# Side-chain swaps in a minibinder against a DUF1998 domain-containing protein

The target is a DUF1998 domain-containing protein from Flavobacteriaceae.

Target sequence: MNWQMYLVHTFSHLIMRELEFRCGYPTSSLSERIYVFNDDKYKMYGCLIYTAEGAEGSMGGLIAQTRPQNLNNLIKSAIKRATICNSDPLCWESEGQGLFNLNFASCFSCSLVSETSCEYRNLYLDRKILVDLENGFFKDIL

Starting binder sequence: QNLVGIIKVNGNTLYVFPYKSKKGRQALLIVFVFKDEGDEEDPKLSKKEIKKIEKATEDFENETIDNGKDDEDSSEKLARMQLKALKQ

The predicted pose of the binder on its target:
């Protein structure tokens, strides 16, 4: 698994967790589909986050978070919340957590979701790729 | 394509699309476009990216993304990865 998978997958989890916090979606009522493709026919690095049938959420739900005044704040809040885990520094400094040591700076307190929400059984997660102050993808918005 | 947001991050761009399915489920598609070599202007979605976005959104809107085939494929992927790790 490459760094793009860790980036996109961890980002998806952080957004789902933020949506649960803001809109009252139970984590099990949200799901992800992860796209990490670059081949002759298709190219896409992204995630689809979607609701279960009948899960409407509060505050206008998922769609309301796409309004201009909400969208940047949704992403900023999710990213800023990812800078701290209750298990840090142990979580942050981990060289392998979870099944087969495939997770790094990622534990139940900071980035896991329900297994029914996750396409990859909570594997391939690392907050460091997103929020490391020196090399994190989102360092400039911290 | 229902683009509602463009977010710039360290020379990269996130494109955000909202959708609803036939059964009223809501979705966000968030697509990362990484900084390309030689790109002197705002990064744009390529034809290959647009094709994949359109296919993924069509699958969601038509209720084909949650069928049992996707669940079976994910379980098979995980089983193969677990087996590889154990053989090390």
């Amino acid at each position: 698994m490459n760094w793009q998978m860790y980036l996109v997958h961890t980002f998806s989890h952080l957004i789902m967790r933020e949506l649960e916090f803001r809109c009252g979606y139970p984590t099990s009522s949200l799901s992800e589909r992860i796209y990490v493709f670059n081949d002759d026919k298709y190219k896409m690095y992204g995630c689809l986050i979607y609701t279960a049938e009948g899960a409407e959420g509060s505050m206008g739900g998922l769609i309301a978070q796409t309004r201009p005044q909400n969208l940047n704040n949704l992403i900023k809040s999710a990213i800023k919340r990812a800078t701290i885990c209750n298990s840090d520094p142990l979580c942050w400094e981990s060289e392998g957590q979870g099944l087969f040591n495939l997770n790094f700076a990622s534990c139940f307190s900071c980035s896991l979701v329900s297994e029914t929400s996750c396409e990859y059984r909570n594997l391939y997660l690392d907050r460091k790729i997103l929020v490391d102050l020196e090399n994190g993808f989102f360092k400039d918005i911290l | 394509q229902n683009l509602v947001g463009i977010i710039k991050v360290n020379g990269n761009t996130l494109y955000v699309f909202p959708y609803k399915s036939k059964k009223g489920r809501q979705a966000l598609l968030i697509v990362f476009v990484f900084k390309d070599e030689g790109d002197e202007e705002d990064p744009k979605l390529s034809k290959k990216e647009i094709k994949k976005i359109e296919k993924a959104t069509e699958d969601f809107e038509n209720e084909t993304i949650d069928n049992g085939k996707d669940d079976e494929d994910s379980s098979e992927k995980l089983a193969r990865m677990q087996l590889k790790a154990l053989k090390q």

Every structure and binding outcome described here is a computational prediction, not a measurement.

## Ala27 to Val and Ile53 to Ser

Swapping binder Ala27 to Val in strand 3 and Ile53 to Ser in helix 1 leaves predicted binding about unchanged. Val27 keeps alanine's contact with target Leu48 but loses Tyr50, while the smaller, polar Ser53 still reaches target Met44. The starting design remains the baseline.

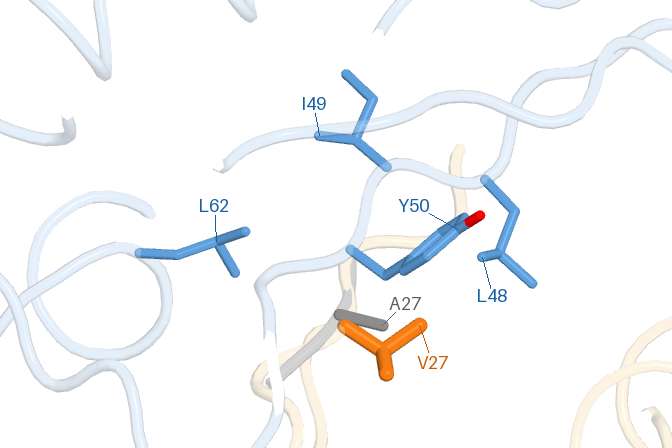
Ala27 to Val beside target Leu48, Ile49, Tyr50 and Leu62, with the old side chain gray, the new one orange and target residues blue. Each close-up shows one of several predicted models, with close polar atoms joined by dashes; the discussion ignores those that don't recur across predictions.

## Leu14 to Ile and Gln82 to Ile

Leu14 to Ile in strand 2, with Gln82 to Ile in helix 2, gives a predicted gain. The binder shifts, and Ile14 keeps only Phe138 of leucine's target partners Phe11, Phe137 and Phe138. Position 82 moves from target Phe100 to Phe37, plausibly a good match for nonpolar isoleucine. Neither swap can be credited alone, and both enter the baseline.

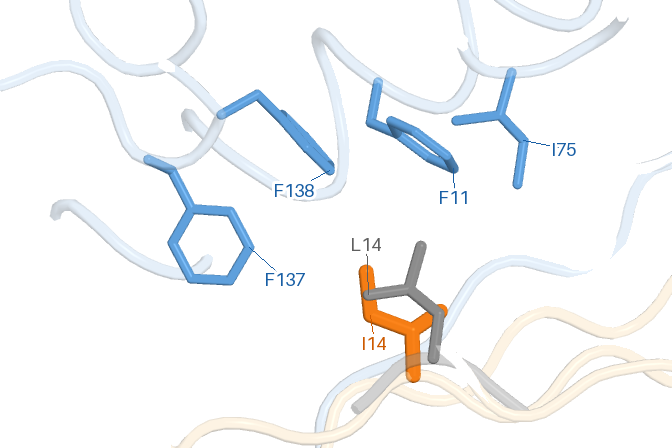
Leu14 to Ile near target Phe11, Ile75, Phe137 and Phe138.

## Glu49 to Ile and Glu72 to Lys

A large predicted loss follows Glu49 to Ile in helix 1 and Glu72 to Lys in a loop. Glu49 forms a salt bridge with target Lys41 and a hydrogen bond with Tyr42, neither of which isoleucine can supply. Position 72 has no lasting target contact before or after, so the lost polar pairing is the likelier cause.

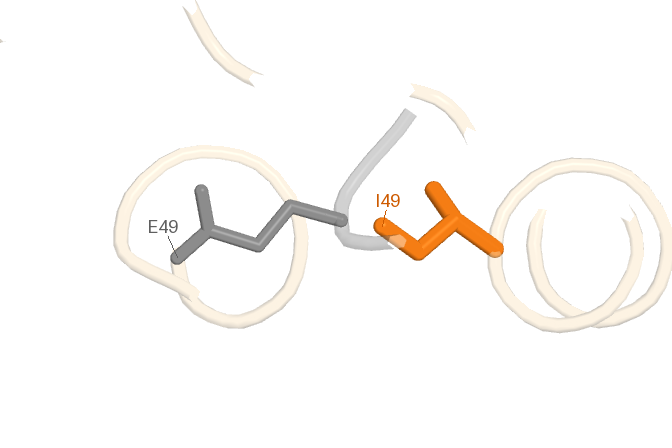
Glu49 to Ile, with the old binder overlaid on the new pose and no target residue near enough to draw.

## Val9 to Ala and Ile14 to Leu

With Val9 to Ala in strand 1 and Ile14 back to Leu, the mutant is much less likely to bind, by the model. Ala9 still touches target Phe137 and Phe138, and Leu14 regains Phe11 and Phe137. These contacts do not explain the loss, although alanine offers the aromatic rings less nonpolar surface than valine.

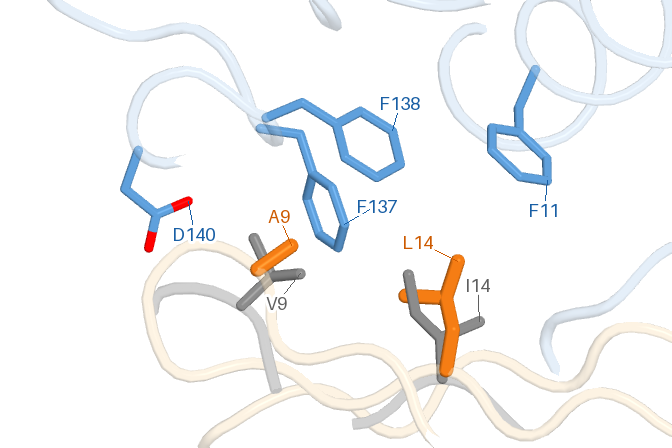
Val9 to Ala and Ile14 to Leu with target Phe11, Phe137, Phe138 and Asp140.

## Leu29 to Phe and Glu49 to Phe

Leu29 to Phe in strand 3 and Glu49 to Phe together produce a predicted loss. Phe29 rests against target Leu48, as leucine does. Phe49 gives up the links to target Lys41 and Tyr42 without finding a stable replacement, again suggesting that this site suits a carboxylate.

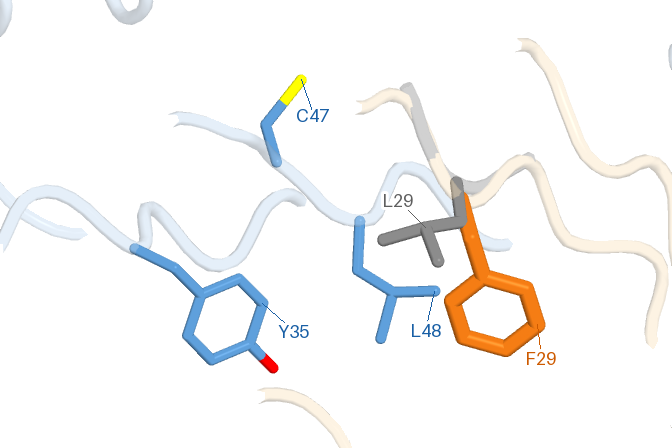
Leu29 to Phe next to target Tyr35, Cys47 and Leu48.

## Val9 to Gly and Arg25 to Val

Combining Val9 to Gly with Arg25 to Val in strand 3 brings a large predicted loss. Without a side chain, Gly9 leaves target Phe138 and only grazes Phe137. Val25 stays against target Glu53 but lacks arginine's salt bridge to it and its hydrogen bond to the Thr51 backbone. Either swap could be responsible.

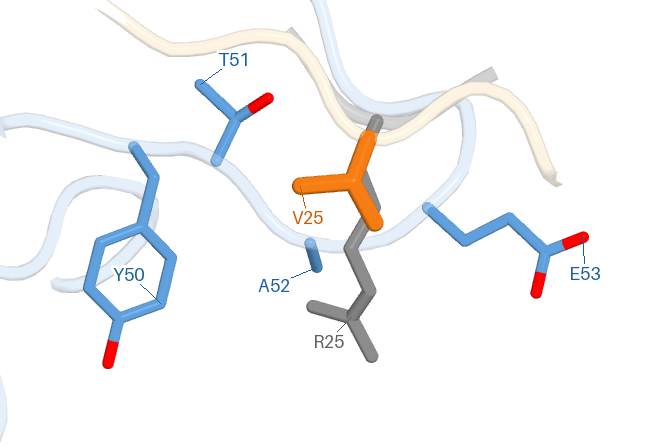
Arg25 to Val alongside target Tyr50, Thr51, Ala52 and Glu53.

## Gln26 to Leu and Phe32 to Tyr

The mutant carrying Gln26 to Leu and Phe32 to Tyr, both in strand 3, is far less likely to bind, by the model. Leu26 preserves the backbone pairing with target Thr51 but loses glutamine's hydrogen bonds to Tyr25 and the backbone of Glu56, Leu62 and Ile63. Tyr32 retains phenylalanine's contacts, including target Leu7, Val8 and Phe11, though its hydroxyl may suit that nonpolar patch poorly.

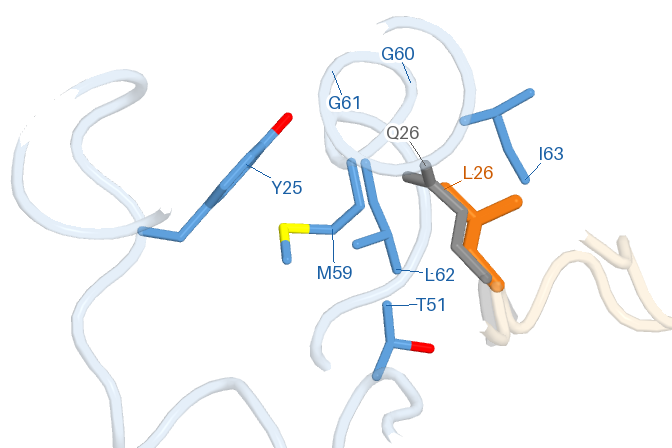
Gln26 to Leu among target Tyr25, Thr51, Met59, Gly60, Gly61, Leu62 and Ile63.

## Arg25 to Met and Leu45 to Ala

Arg25 to Met, paired with Leu45 to Ala in a loop, results in a predicted loss. Met25 lies against target Tyr50, without arginine's polar links to Thr51 and Glu53. The short Ala45 drops leucine's packing on target Tyr42 and Met44. The pose also shifts, which further blurs the cause.

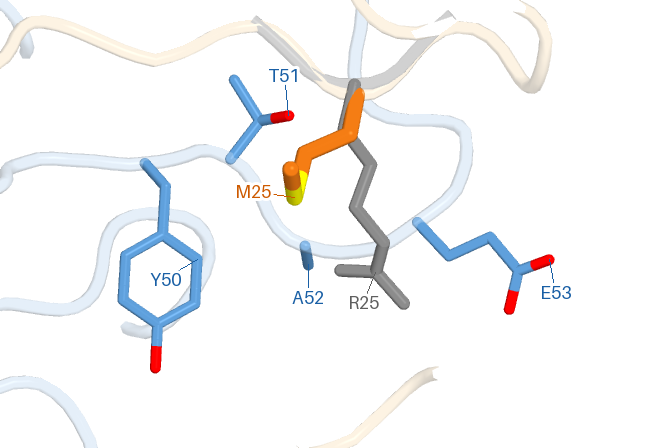
Arg25 to Met near target Tyr50, Thr51, Ala52 and Glu53.

## Leu29 to Ile and Leu86 to Ser

The predicted loss is large for Leu29 to Ile with Leu86 to Ser in helix 2. In a shifted pose, Ile29 only brushes target Cys47 and Leu48, perhaps because branching near the backbone shortens its reach. Small, polar Ser86 loses leucine's contact with the ring of target Tyr42.

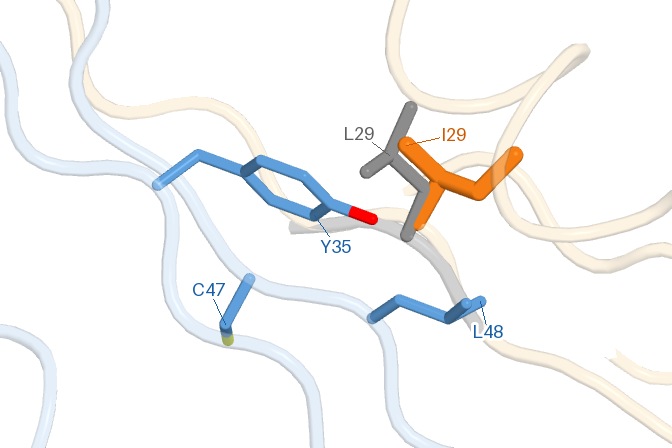
Leu29 to Ile facing target Tyr35, Cys47 and Leu48.

## Asn10 to Lys and Leu29 to Glu

Asn10 to Lys in a loop and Leu29 to Glu make the binder more likely to bind, by the model. Asparagine has only glancing contacts, whereas the longer Lys10 hydrogen-bonds to the backbone of target Asn135 and Gly136 and lies along Phe137, despite the nearby positive Lys139. Glu29 keeps the packing on target Leu48 and adds a hydrogen bond to Tyr35.

Either swap may contribute, and both join the baseline. Binder Arg25 loses its salt bridge to target Glu53 here, so that pairing appears dispensable.

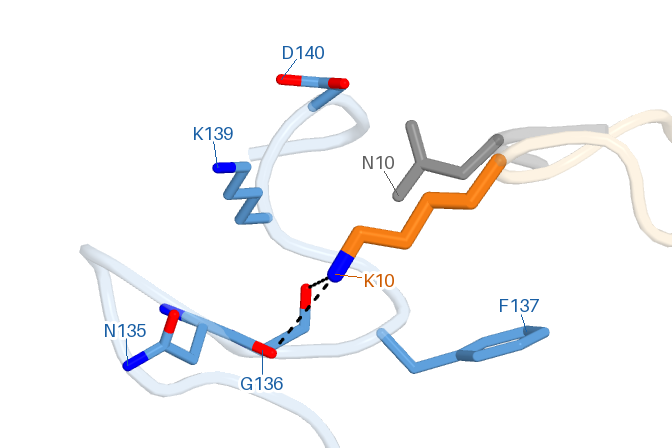
Asn10 to Lys with target Asn135, Gly136, Phe137, Lys139 and Asp140.

## Glu49 to Met and Ile65 to Val

Two helix 1 swaps, Glu49 to Met and Ile65 to Val, give a large predicted loss. Met49 still touches target Tyr42 but forms neither the hydrogen bond to it nor the salt bridge to Lys41, suggesting that packing cannot replace the charge. The shorter Val65 also loses target Tyr50.

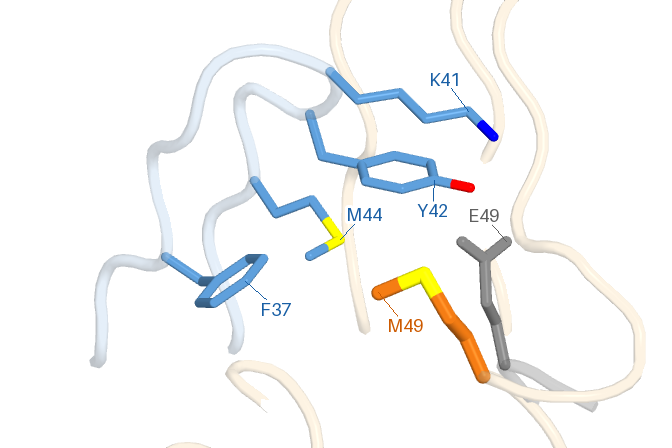
Glu49 to Met near target Phe37, Lys41, Tyr42 and Met44.

## Gln26 to Met and Ser75 to Asp

By the model, Gln26 to Met with Ser75 to Asp in helix 2 is much less likely to bind. Met26 packs against target Leu62 and Ile63 but lacks the amide that bonds to their backbone. Asp75 replaces serine's hydrogen bond to target Glu119 with a close approach of negative charges. Both changes are plausibly costly.

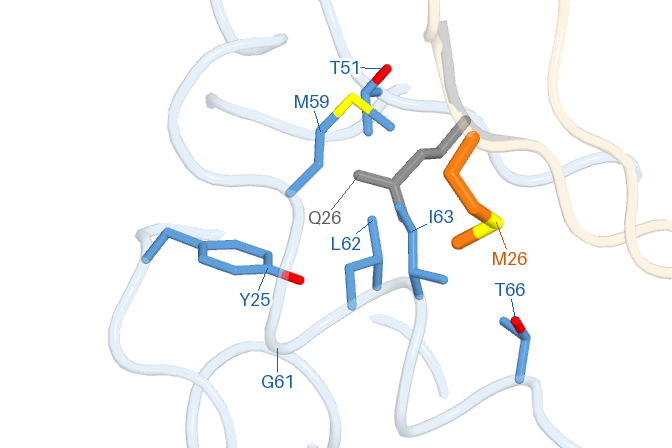
Gln26 to Met among target Tyr25, Thr51, Met59, Gly61, Leu62, Ile63 and Thr66.

## Gln26 to Trp and Asp71 to Trp

Gln26 to Trp, alongside Asp71 to Trp in a loop, leads to a large predicted loss. Trp26 packs more widely, reaching target Leu19, Ile49 and Thr66, yet makes none of glutamine's side-chain hydrogen bonds. Position 71 loses only a faint contact with target Arg33. Added bulk at position 26 seems a poor substitute for the amide.

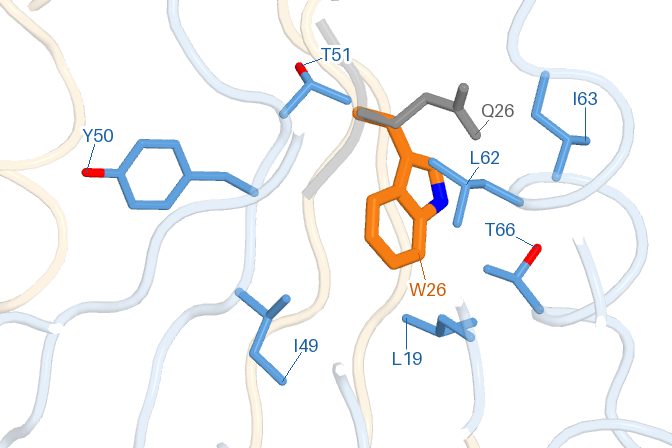
Gln26 to Trp surrounded by target Leu19, Ile49, Tyr50, Thr51, Leu62, Ile63 and Thr66.

## Asp36 to Thr and Leu86 to Lys

Swapping loop residue Asp36 to Thr and Leu86 to Lys causes a large predicted loss. Thr36 trades contact with target Lys43 for a hydrogen bond to the Lys41 backbone. The pose shifts, and both Lys86 and binder Glu49 part from target Tyr42. As with serine, a polar residue at position 86 may leave that ring poorly covered.

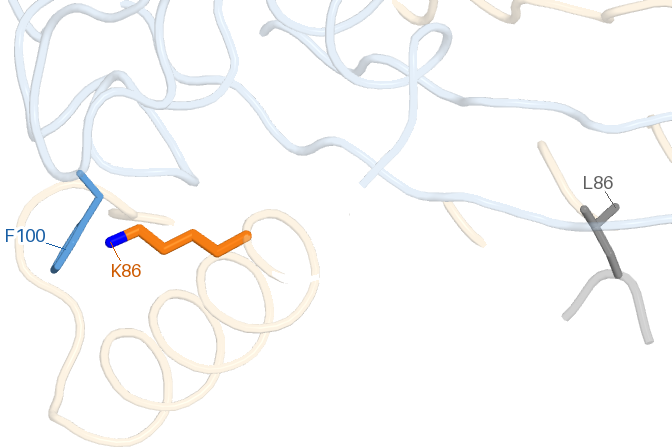
Leu86 to Lys near target Phe100, with the old binder overlaid on the new pose.

## Thr57 to Ile and Leu83 to Ala

Thr57 to Ile in helix 1 and Leu83 to Ala in helix 2 leave the mutant less likely to bind, by the model. Threonine's packing on target Leu48 fades to marginal contact with Leu48 and Tyr35, while position 83 moves from target Asp39 to Phe37. Binder Leu78 and Ala79 also lose target contacts, hinting that helix 2 sits less snugly.

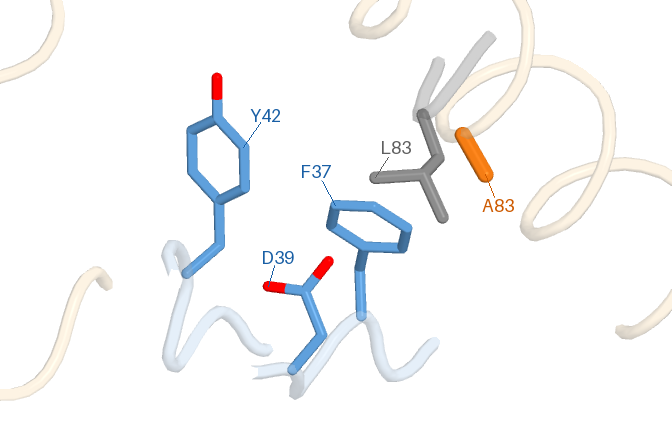
Leu83 to Ala beside target Phe37, Asp39 and Tyr42.

## Glu29 to Ile and Ile53 to Leu

Glu29 to Ile together with Ile53 to Leu yields a large predicted loss. Ile29 cannot hydrogen-bond to target Tyr35 and makes only slight contact with Leu48. Leu53 meets target Met44 more firmly than isoleucine does. Position 29 is the likelier cause, since isoleucine also packs poorly there in the earlier mutant.

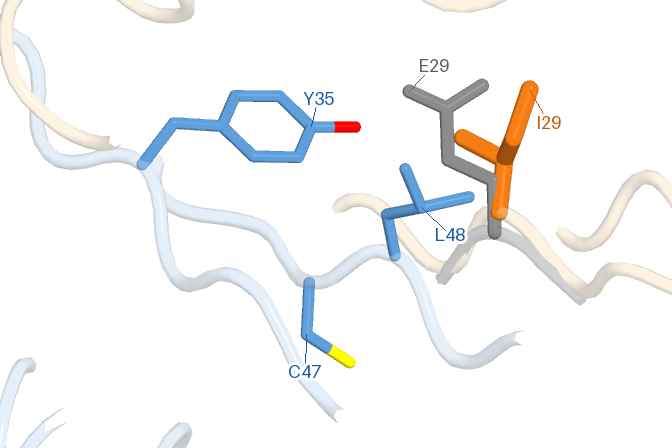
Glu29 to Ile next to target Tyr35, Cys47 and Leu48.

## The overall best design

The best design carries Asn10 to Lys, Leu14 to Ile, Leu29 to Glu and Gln82 to Ile. It shows a large predicted gain over the start, and its interface is modelled with confidence.

Final binder sequence: QNLVGIIKVKGNTIYVFPYKSKKGRQALEIVFVFKDEGDEEDPKLSKKEIKKIEKATEDFENETIDNGKDDEDSSEKLARMILKALKQ

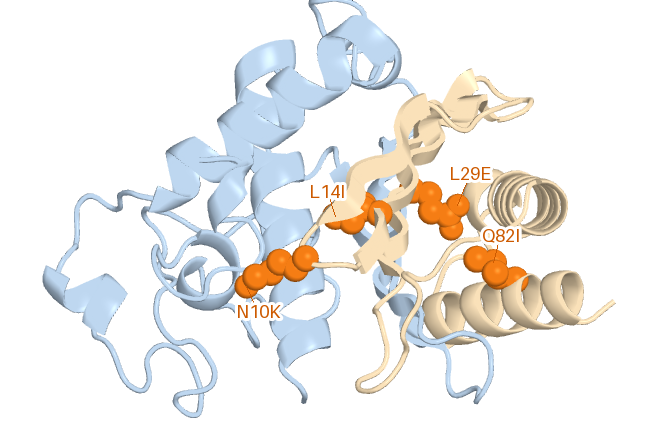
The whole final complex, with the target pale blue, the binder pale orange and side chains that differ from the start as orange spheres.

## What the predictions favor

The predictions favor a binder whose strand 3 pairs with the target backbone from Tyr45 to Thr51, with nonpolar side chains covering the neighboring surface. Binder Ile30, Phe32 and Phe34 cover the target helix bearing Trp3, Leu7 and Phe11, while Val9 and Ile14 meet the Phe137–Phe138 patch. In helix 2, Ile82 lies against target Tyr35 and Phe37, and Leu86 against Tyr42.

Because swaps come in pairs, individual preferences are inferences. The best supported are a glutamine at binder position 26, bonding to the target backbone, and a glutamate at 49, pairing with target Lys41 and Tyr42. The predictions also favor binder Lys10 and Arg25 as donors to the target backbone, Glu29 facing target Tyr35, and Ser75 facing target Glu119.

The changes to avoid, by the model, are nonpolar replacements at binder positions 25, 26 and 49, a smaller residue at 9, isoleucine at 29, a negative charge at 75 and a polar side chain at 86.